# Substitutions in a minibinder against a DUF3870 domain-containing protein

The binder covers a helical surface of its target, a DUF3870 domain-containing protein, where charged side chains lie among nonpolar ones. It is a 64-residue minibinder that meets this surface with its second and third helices.

Target sequence: MKRNKIFVSGYAKLPGGITATEVYTEIAMTAVLDRVTGKIYEIECTLVTNTAREYIKKLLAGRNIKDIDDMVKDIADNYFGIAKKAIIASLTNCYERYILITKSGNEDK

Starting binder sequence: SKLARELRAIAREVDRERAKNGGRLSDSDIIDFMLRARKAARKSLPDEKAVRLSQAIYQALDQN

In silico complex, binder last:
């Protein structure tokens, strides 16, 4: 049975300071989305501190994954931690996953 | 093409912004340029392709 609430994830690498192979760490953006509308019911990111995790959750929860540009802009303008680029990439990967999951009959239009 | 003209205009603005900042772009500047390229691409490309194209531009800008 297909449920309306679906789970998507997107991963992205954090850049390192010494060598790329020694210091890459990944973060995960995970979200519960409405399959039909794209509404974000729940979203979390595997950032190190609770302050960072809660800030991103509050910024994104209740919005729509289809509004990827607006969400990316808000992160760019307001999040000044080293993970900014990884947060945006992981969110974008969630968006791409959603598009792949939901474009079954609409892809050819 | 119209998209190519818009992307070249963005590239010129990138060069001007780097000149102001000693060859450097802030992360916020790079993301803003990426979003402008995405908006331009959406005029002629499907959403997923516009996201992918602009993400490639982002990665190129991030490498300096």
């Amino acid at each position: 049975m297909k449920r309306n609430k679906i789970f998507v994830s997107g991963y992205a690498k954090l850049p390192g300071g010494i060598t790329a192979t020694e210091v890459y760490t990944e973060i995960a953006m995970t979200a519960v989305l409405d399959r039909v509308t794209g509404k974000i019911y729940e979203i979390e990111c595997t950032l190190v501190t609770n302050t960072a995790r809660e800030y991103i959750k509050k910024l994104l929860a209740g919005r729509n994954i289809k509004d990827i540009d607006d969400m990316v802009k808000d992160i760019a303008d307001n999040y000044f931690g080293i993970a900014k680029k990884a947060i945006i990439a992981s969110l974008t990967n969630c968006y791409e996953r959603y598009i792949l999951i939901t474009k079954s009959g609409n892809e050819d239009k | 093409s119209k998209l190519a003209r818009e992307l070249r205009a963005i590239a010129r603005e990138v060069d001007r912004e780097r000149a102001k900042n000693g060859g450097r772009l802030s992360d916020s500047d790079i993301i803003d340029f990426m979003l402008r390229a995405r908006k331009a691409a959406r005029k002629s490309l499907p959403d997923e392709k516009a996201v992918r194209l602009s993400q490639a531009i982002y990665q190129a800008l991030d490498q300096n």

All structures and outcomes here are computed predictions, untested by experiment. Each design is made from, and compared with, the best one so far, called the working design. Substitutions are always in the binder.

1. Q: Binder Arg38, in helix 2, rests against target Asp69 and forms a salt bridge with it. What does Arg38→Phe do? A: The design is predicted to bind worse, and Arg38 stays. The binder has no reliable placement on the target, probably because a neutral ring cannot replace the charge pairing.

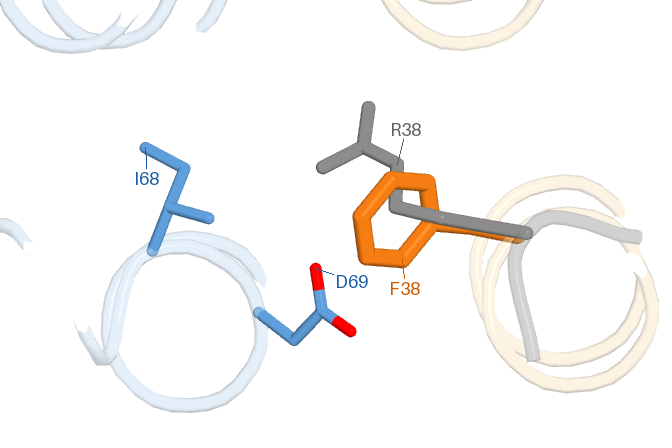
Arg38→Phe laid onto the earlier design's pose, with the old side chain in gray, the new one in orange and target Ile68 and Asp69 in blue. These views use one predicted model apiece and draw its polar contacts as dashes; the description keeps to bonds found in a majority of the models.

2. Q: In helix 3, binder Glu48 touches target Ile99 and pairs with target Lys103. How does Glu48→Tyr fare? A: It comes out about level in the prediction and is not kept. Tyrosine finds no lasting contact, while binder Asp47 gains a hydrogen bond to target Tyr95. The gain and the losses may roughly cancel.

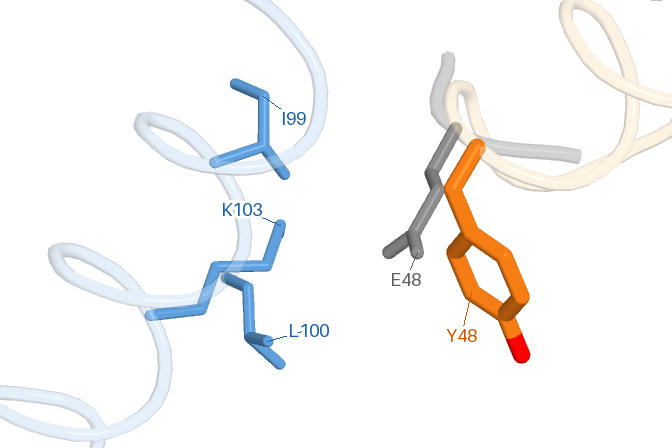
Glu48→Tyr beside target Ile99, Leu100 and Lys103.

3. Q: Binder Ser28, in helix 2, hydrogen-bonds to target Lys84 and the backbone of target Ala76. What follows from Ser28→Asn? A: This design comes out ahead in the prediction and becomes the working design. Asparagine keeps those hydrogen bonds and also lies against Ala76. Its larger amide side chain seems to fill the site more fully while still serving as both donor and acceptor.

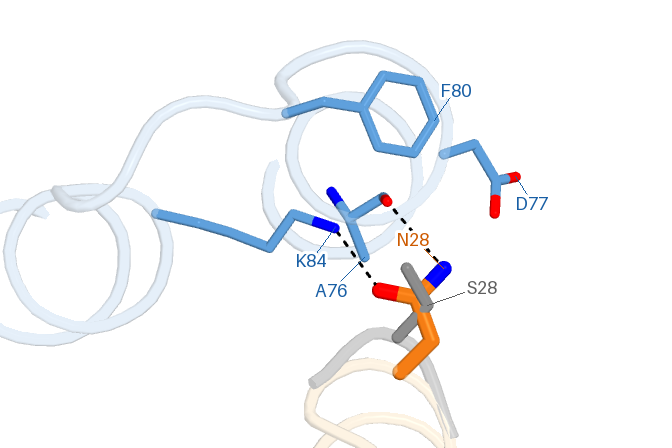
Ser28→Asn with target Ala76, Asp77, Phe80 and Lys84.

4. Q: Binder Ile31, in helix 2, nestles among target Ala76, Lys84 and Ile88. What happens with Ile31→Met? A: Predicted binding is much worse, so isoleucine remains. No dependable bound arrangement emerges. Both residues are nonpolar, which suggests that shape matters: long, flexible methionine may fit poorly where branched isoleucine sits snugly.

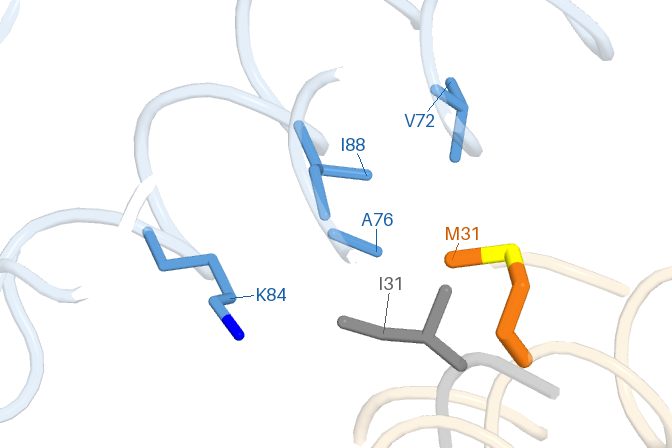
Ile31→Met among target Val72, Ala76, Lys84 and Ile88.

5. Q: With Asn28 in the binder, Arg38 still forms its salt bridge to target Asp69. How does Arg38→Phe do in this setting? A: It falls far behind in the prediction and is dropped. The binder's position is again uncertain, so the improvement at position 28 apparently cannot make up for the missing charge pair.

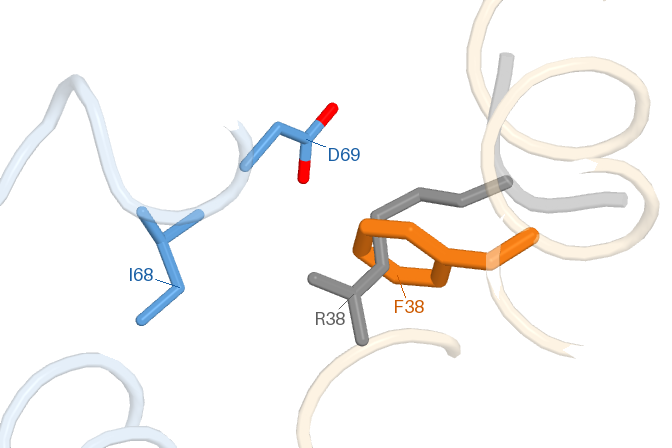
Arg38→Phe laid onto the earlier design's pose, near target Ile68 and Asp69.

6. Q: Binder Ile31 contacts target Ala76, Lys84 and Ile88. What is the effect of Ile31→Val, which is one carbon smaller? A: The design is predicted to bind worse, and Ile31 is retained. Valine touches Ala76 but no longer reaches Lys84 or Ile88. Taken with the methionine result, this suggests that the site suits both the branching and the length of isoleucine.

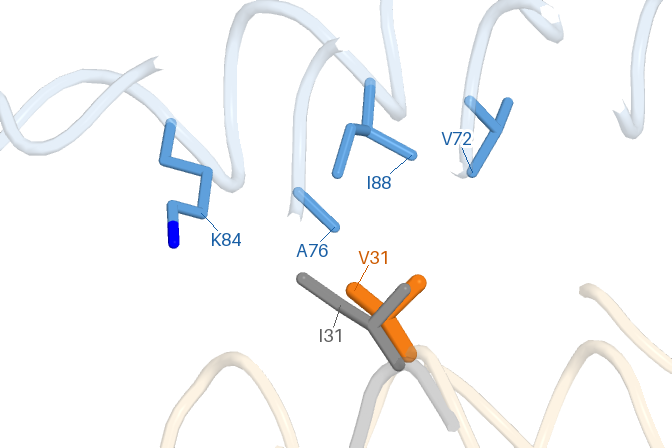
Ile31→Val among target Val72, Ala76, Lys84 and Ile88.

7. Q: Binder Arg42, a turn along helix 2 from Arg38, also forms a salt bridge with target Asp69. What comes of Arg42→Asn? A: It comes out behind in the prediction, leaving the working design as it is. Asparagine makes no persistent target contact, presumably being too short and lacking the charge. Binder Arg52 gains a salt bridge to target Glu96, and binder Gln55 a hydrogen bond to target Asn93, but these do not appear to compensate.

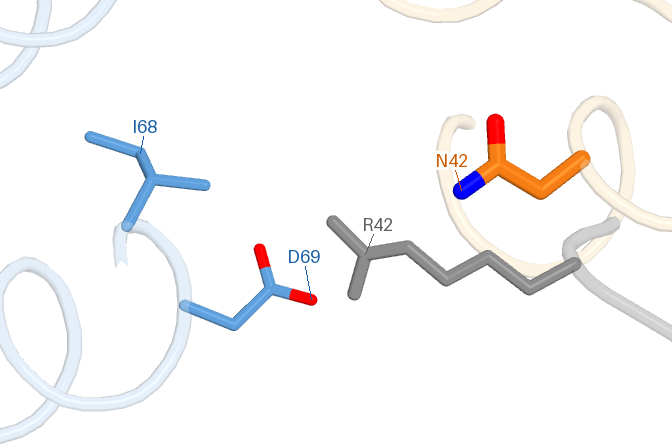
Arg42→Asn near target Ile68 and Asp69.

8. Q: Binder Asn28 lies against target Ala76 and hydrogen-bonds to its backbone and to target Lys84. How does Asn28→Ala compare? A: The prediction puts it far behind, and Asn28 stays. The binder cannot be placed with any certainty. Alanine favors helices, but its methyl group offers no hydrogen bonds, which is the likely cost here.

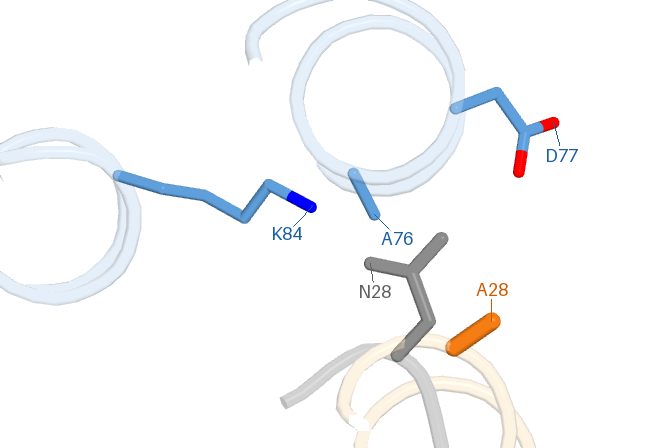
Asn28→Ala with target Ala76, Asp77 and Lys84.

9. Q: In the working design, binder Glu48 leans on target Ile99 and has no salt bridge. What does Glu48→Val bring? A: The design is predicted to bind better, and Val48 is carried forward. Valine sits against target Glu96 and Leu100. Binder Asp47 now touches and hydrogen-bonds to target Tyr95, and binder Arg52 meets target Glu96. A compact nonpolar side chain may let this end of helix 3 settle in a way that glutamate and bulky tyrosine do not.

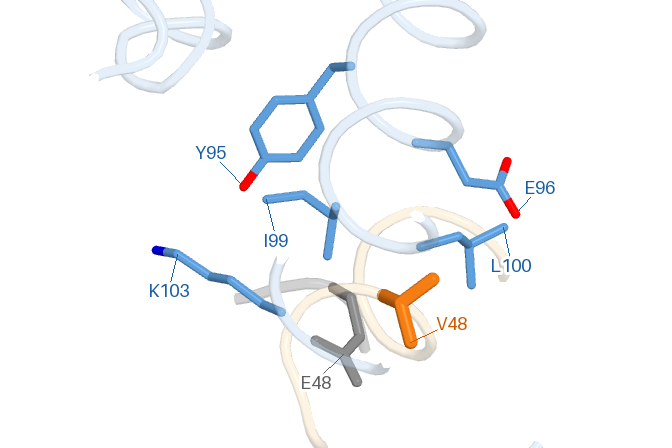
Glu48→Val with target Tyr95, Glu96, Ile99, Leu100 and Lys103.

10. Q: The binder now carries Asn28 and Val48, and its Arg38 remains paired with target Asp69. What does Arg38→Phe do here? A: Binding is predicted to be much worse, so the arginine is kept. Once more there is no trustworthy docked position. The added contacts on helix 3 seem not to relieve the need for this salt bridge on helix 2.

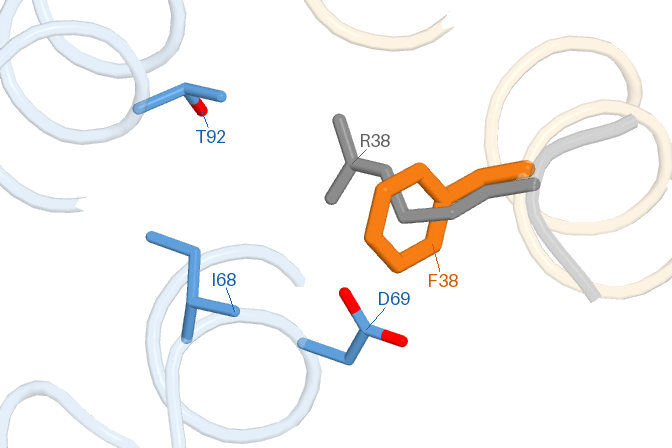
Arg38→Phe laid onto the earlier design's pose, with target Ile68, Asp69 and Thr92.

11. Q: Arg38→Tyr replaces the same partner of target Asp69 with a ring bearing a hydroxyl. How does it fare? A: It lands far behind in the prediction and is set aside. How the binder would sit is unresolved. A hydroxyl can hydrogen-bond to a carboxylate, but tyrosine, like phenylalanine, lacks the positive charge and flexible reach that probably matter here.

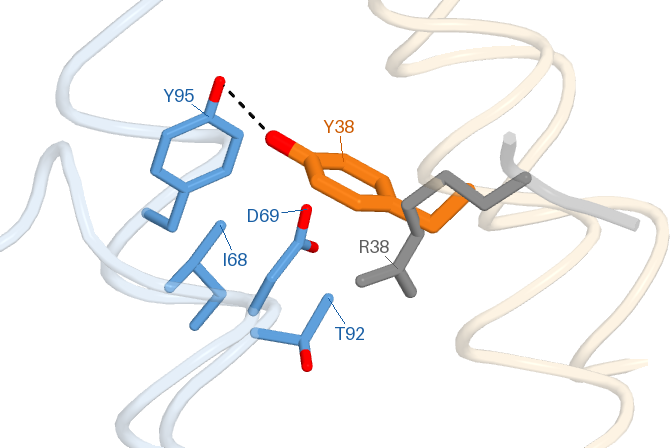
Arg38→Tyr with target Ile68, Asp69, Thr92 and Tyr95.

12. Q: Binder Asn28 links target Lys84 and the backbone of target Ala76 through hydrogen bonds. What happens with Asn28→His? A: This design is predicted to bind much worse, and asparagine remains. The modelled complex is too uncertain to show contacts. Histidine can also donate and accept hydrogen bonds, but its ring may be too bulky or present them at unsuitable angles.

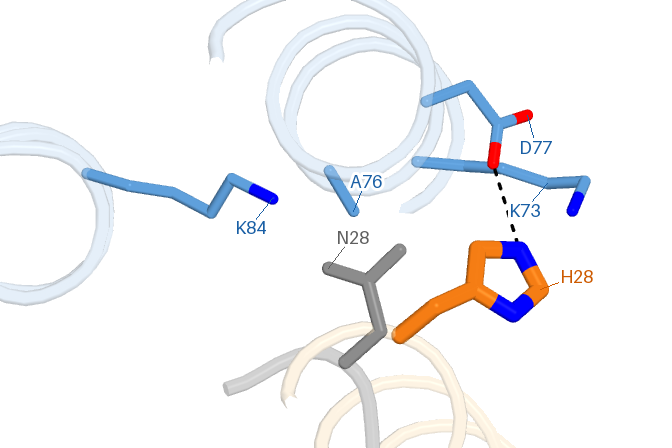
Asn28→His with target Lys73, Ala76, Asp77 and Lys84.

13. Q: Binder Asp27, in helix 2, lies against target Lys85 and forms a salt bridge with it. What is the result of Asp27→Asn? A: The design drops far behind in the prediction, so Asp27 stays. No convincing placement is found. Because asparagine is nearly the same size and shape as aspartate, the lost negative charge is the likeliest cause.

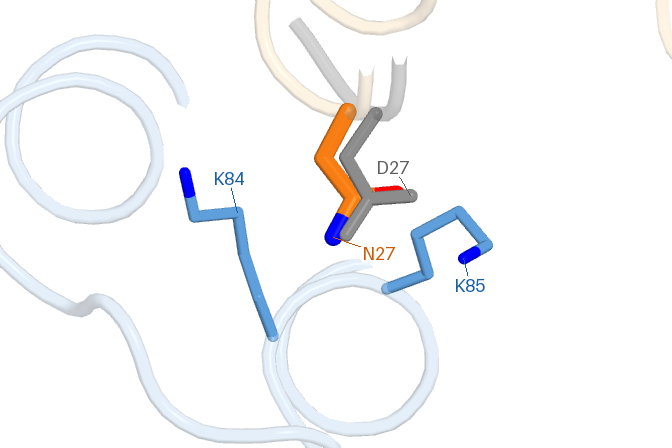
Asp27→Asn laid onto the earlier design's pose, beside target Lys84 and Lys85.

14. Q: Binder Asp29, in helix 2, has no consistent contact with the target. What does Asp29→Ala do? A: It comes out ahead in the prediction and joins the working design. Alanine has no consistent contact either, but the binder shifts. Its Arg38 now touches target Ile68, and its Arg42 hydrogen-bonds to target Tyr95 and the backbone of target Lys66, while binder Asn28 and Ile31 lose hold of target Ala76. These exchanges do not clearly explain the gain. Alanine may steady the helix or ease repulsion among the binder's nearby aspartates.

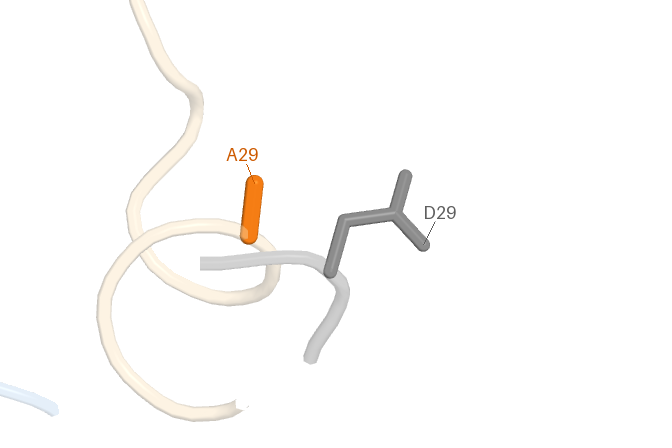
Asp29→Ala, with no target residue near enough to be drawn.

15. Q: Binder Val48 now rests on target Leu100 and Lys103. How does Val48→Arg compare? A: Predicted binding is far worse, and valine is retained. Arginine touches only Leu100, and the binder moves again. Its Arg38 and Arg42 lose their newly gained contacts, while its Asn28 and Ile31 return to target Ala76 and its Leu35 meets target Lys73. A long, positive side chain plausibly suits neither the nonpolar patch nor the neighboring target Lys103.

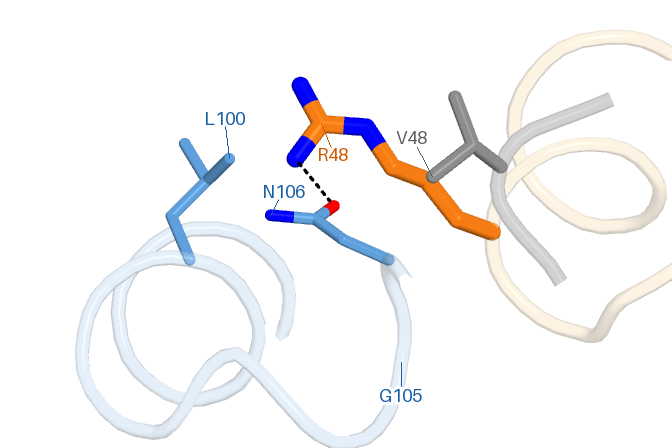
Val48→Arg, with the old binder laid onto the new pose, near target Leu100, Gly105 and Asn106.

16. Q: Binder Asp47, in helix 3, touches target Lys103. What follows from Asp47→Glu? A: The design is predicted to bind better and takes over as the working design. Glutamate hydrogen-bonds to target Tyr95 and lies along both that ring and target Ile99. The binder shifts, restoring the contacts of its Asn28 and Ile31 with target Ala76 and giving up those that its Arg38 and Arg42 gain in design 14. The extra methylene probably supplies both reach and packing surface.

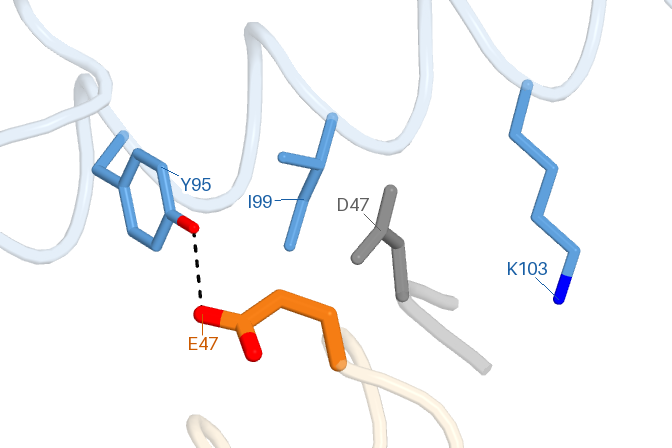
Asp47→Glu with target Tyr95, Ile99 and Lys103.

17. Q: Binder Glu47 contacts target Tyr95 and Ile99, with a hydrogen bond to the tyrosine. What is the effect of Glu47→Val? A: It comes out behind in the prediction, so Glu47 stays. Valine still touches both residues but cannot make the hydrogen bond, and binder Arg42 loses its salt bridge to target Asp69. Nonpolar contact alone seems to offer less here than contact combined with a polar tip.

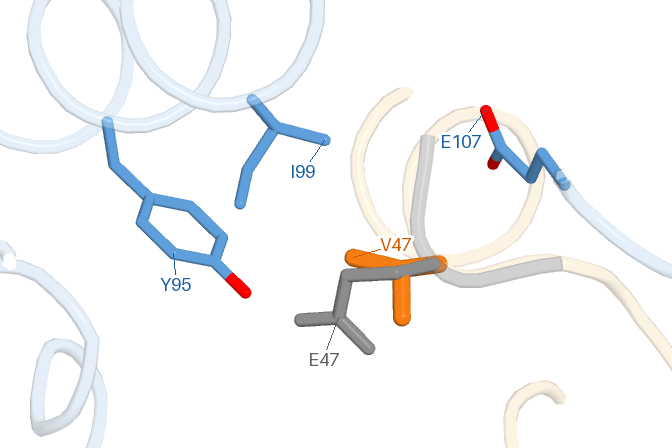
Glu47→Val with target Tyr95, Ile99 and Glu107.

18. Q: Binder Asn28 again touches target Ala76 and hydrogen-bonds to its backbone and to target Lys84. What does Asn28→Ser, a return to the starting residue, do? A: The design is predicted to bind much worse, and Asn28 is kept. Serine only grazes target Lys73 and Asp77. Packing is lost between binder Asp27, Ile31 and Leu35 and target Lys85, Lys84 and Lys73, respectively, although binder Asp32 gains a salt bridge to target Lys73 and binder Val48 meets target Glu96. Serine does make the hydrogen bonds in the starting design, so its fit appears to depend on the rest of the binder.

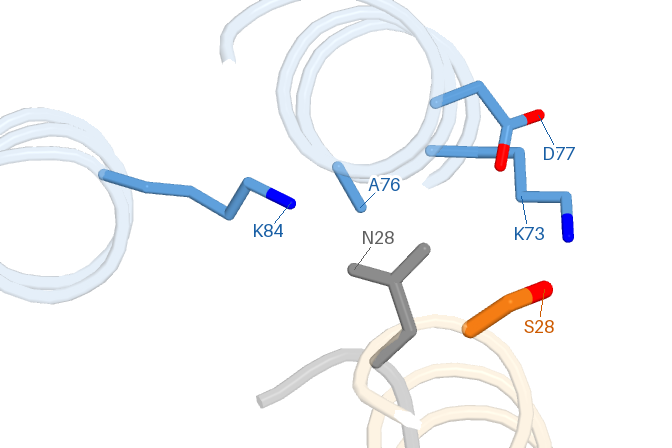
Asn28→Ser with target Lys73, Ala76, Asp77 and Lys84.

The best design overall is design 16, which carries Ser28→Asn + Asp29→Ala + Asp47→Glu + Glu48→Val. It is predicted to bind far better than the starting design, and its interface is modelled with confidence.

Final binder sequence: SKLARELRAIAREVDRERAKNGGRLSDNAIIDFMLRARKAARKSLPEVKAVRLSQAIYQALDQN

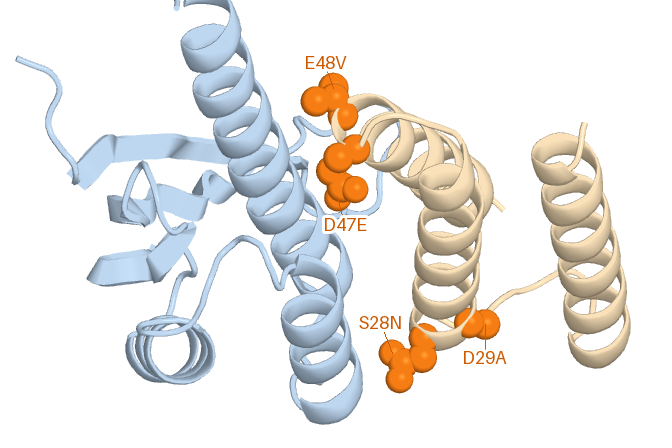
The whole final complex, with the target in pale blue, the binder in pale orange and the side chains that differ from the start as orange spheres.

On binder helix 2, the predictions favor a nonpolar center flanked by matched polar groups. Binder Ile31 fits among target Ala76, Lys84 and Ile88, and binder Leu35 lies on target Asp69, Val72 and Lys73. On one side, they favor a negative charge at position 27, facing target Lys85, and asparagine at 28, bonded to target Lys84 and the Ala76 backbone. On the other, they favor arginines at 38 and 42, facing target Asp69. Away from the contact surface, alanine is preferred to aspartate at 29.

On helix 3, the predictions favor glutamate at 47, reaching target Tyr95, and compact, nonpolar valine at 48, against target Ile99 and Leu100. The modelled interface also has binder Val51 on target Tyr95, binder Arg52 paired with target Glu96, binder Gln55 on target Thr92, binder Tyr58 across target Lys85, Ile88 and Ala89, and binder Asp62 paired with target Lys85. Like Leu35, these positions are not varied here, so their preferences remain open.

The predictions argue against neutralizing binder positions 27, 38 or 42, whether with an amide at 27 or 42 or an aromatic ring at 38. They also disfavor methionine or valine at 31, valine at 47, arginine at 48, and alanine, serine or histidine at 28. Even a conservative substitution can cost much predicted binding where charge, length and shape are closely matched to this surface.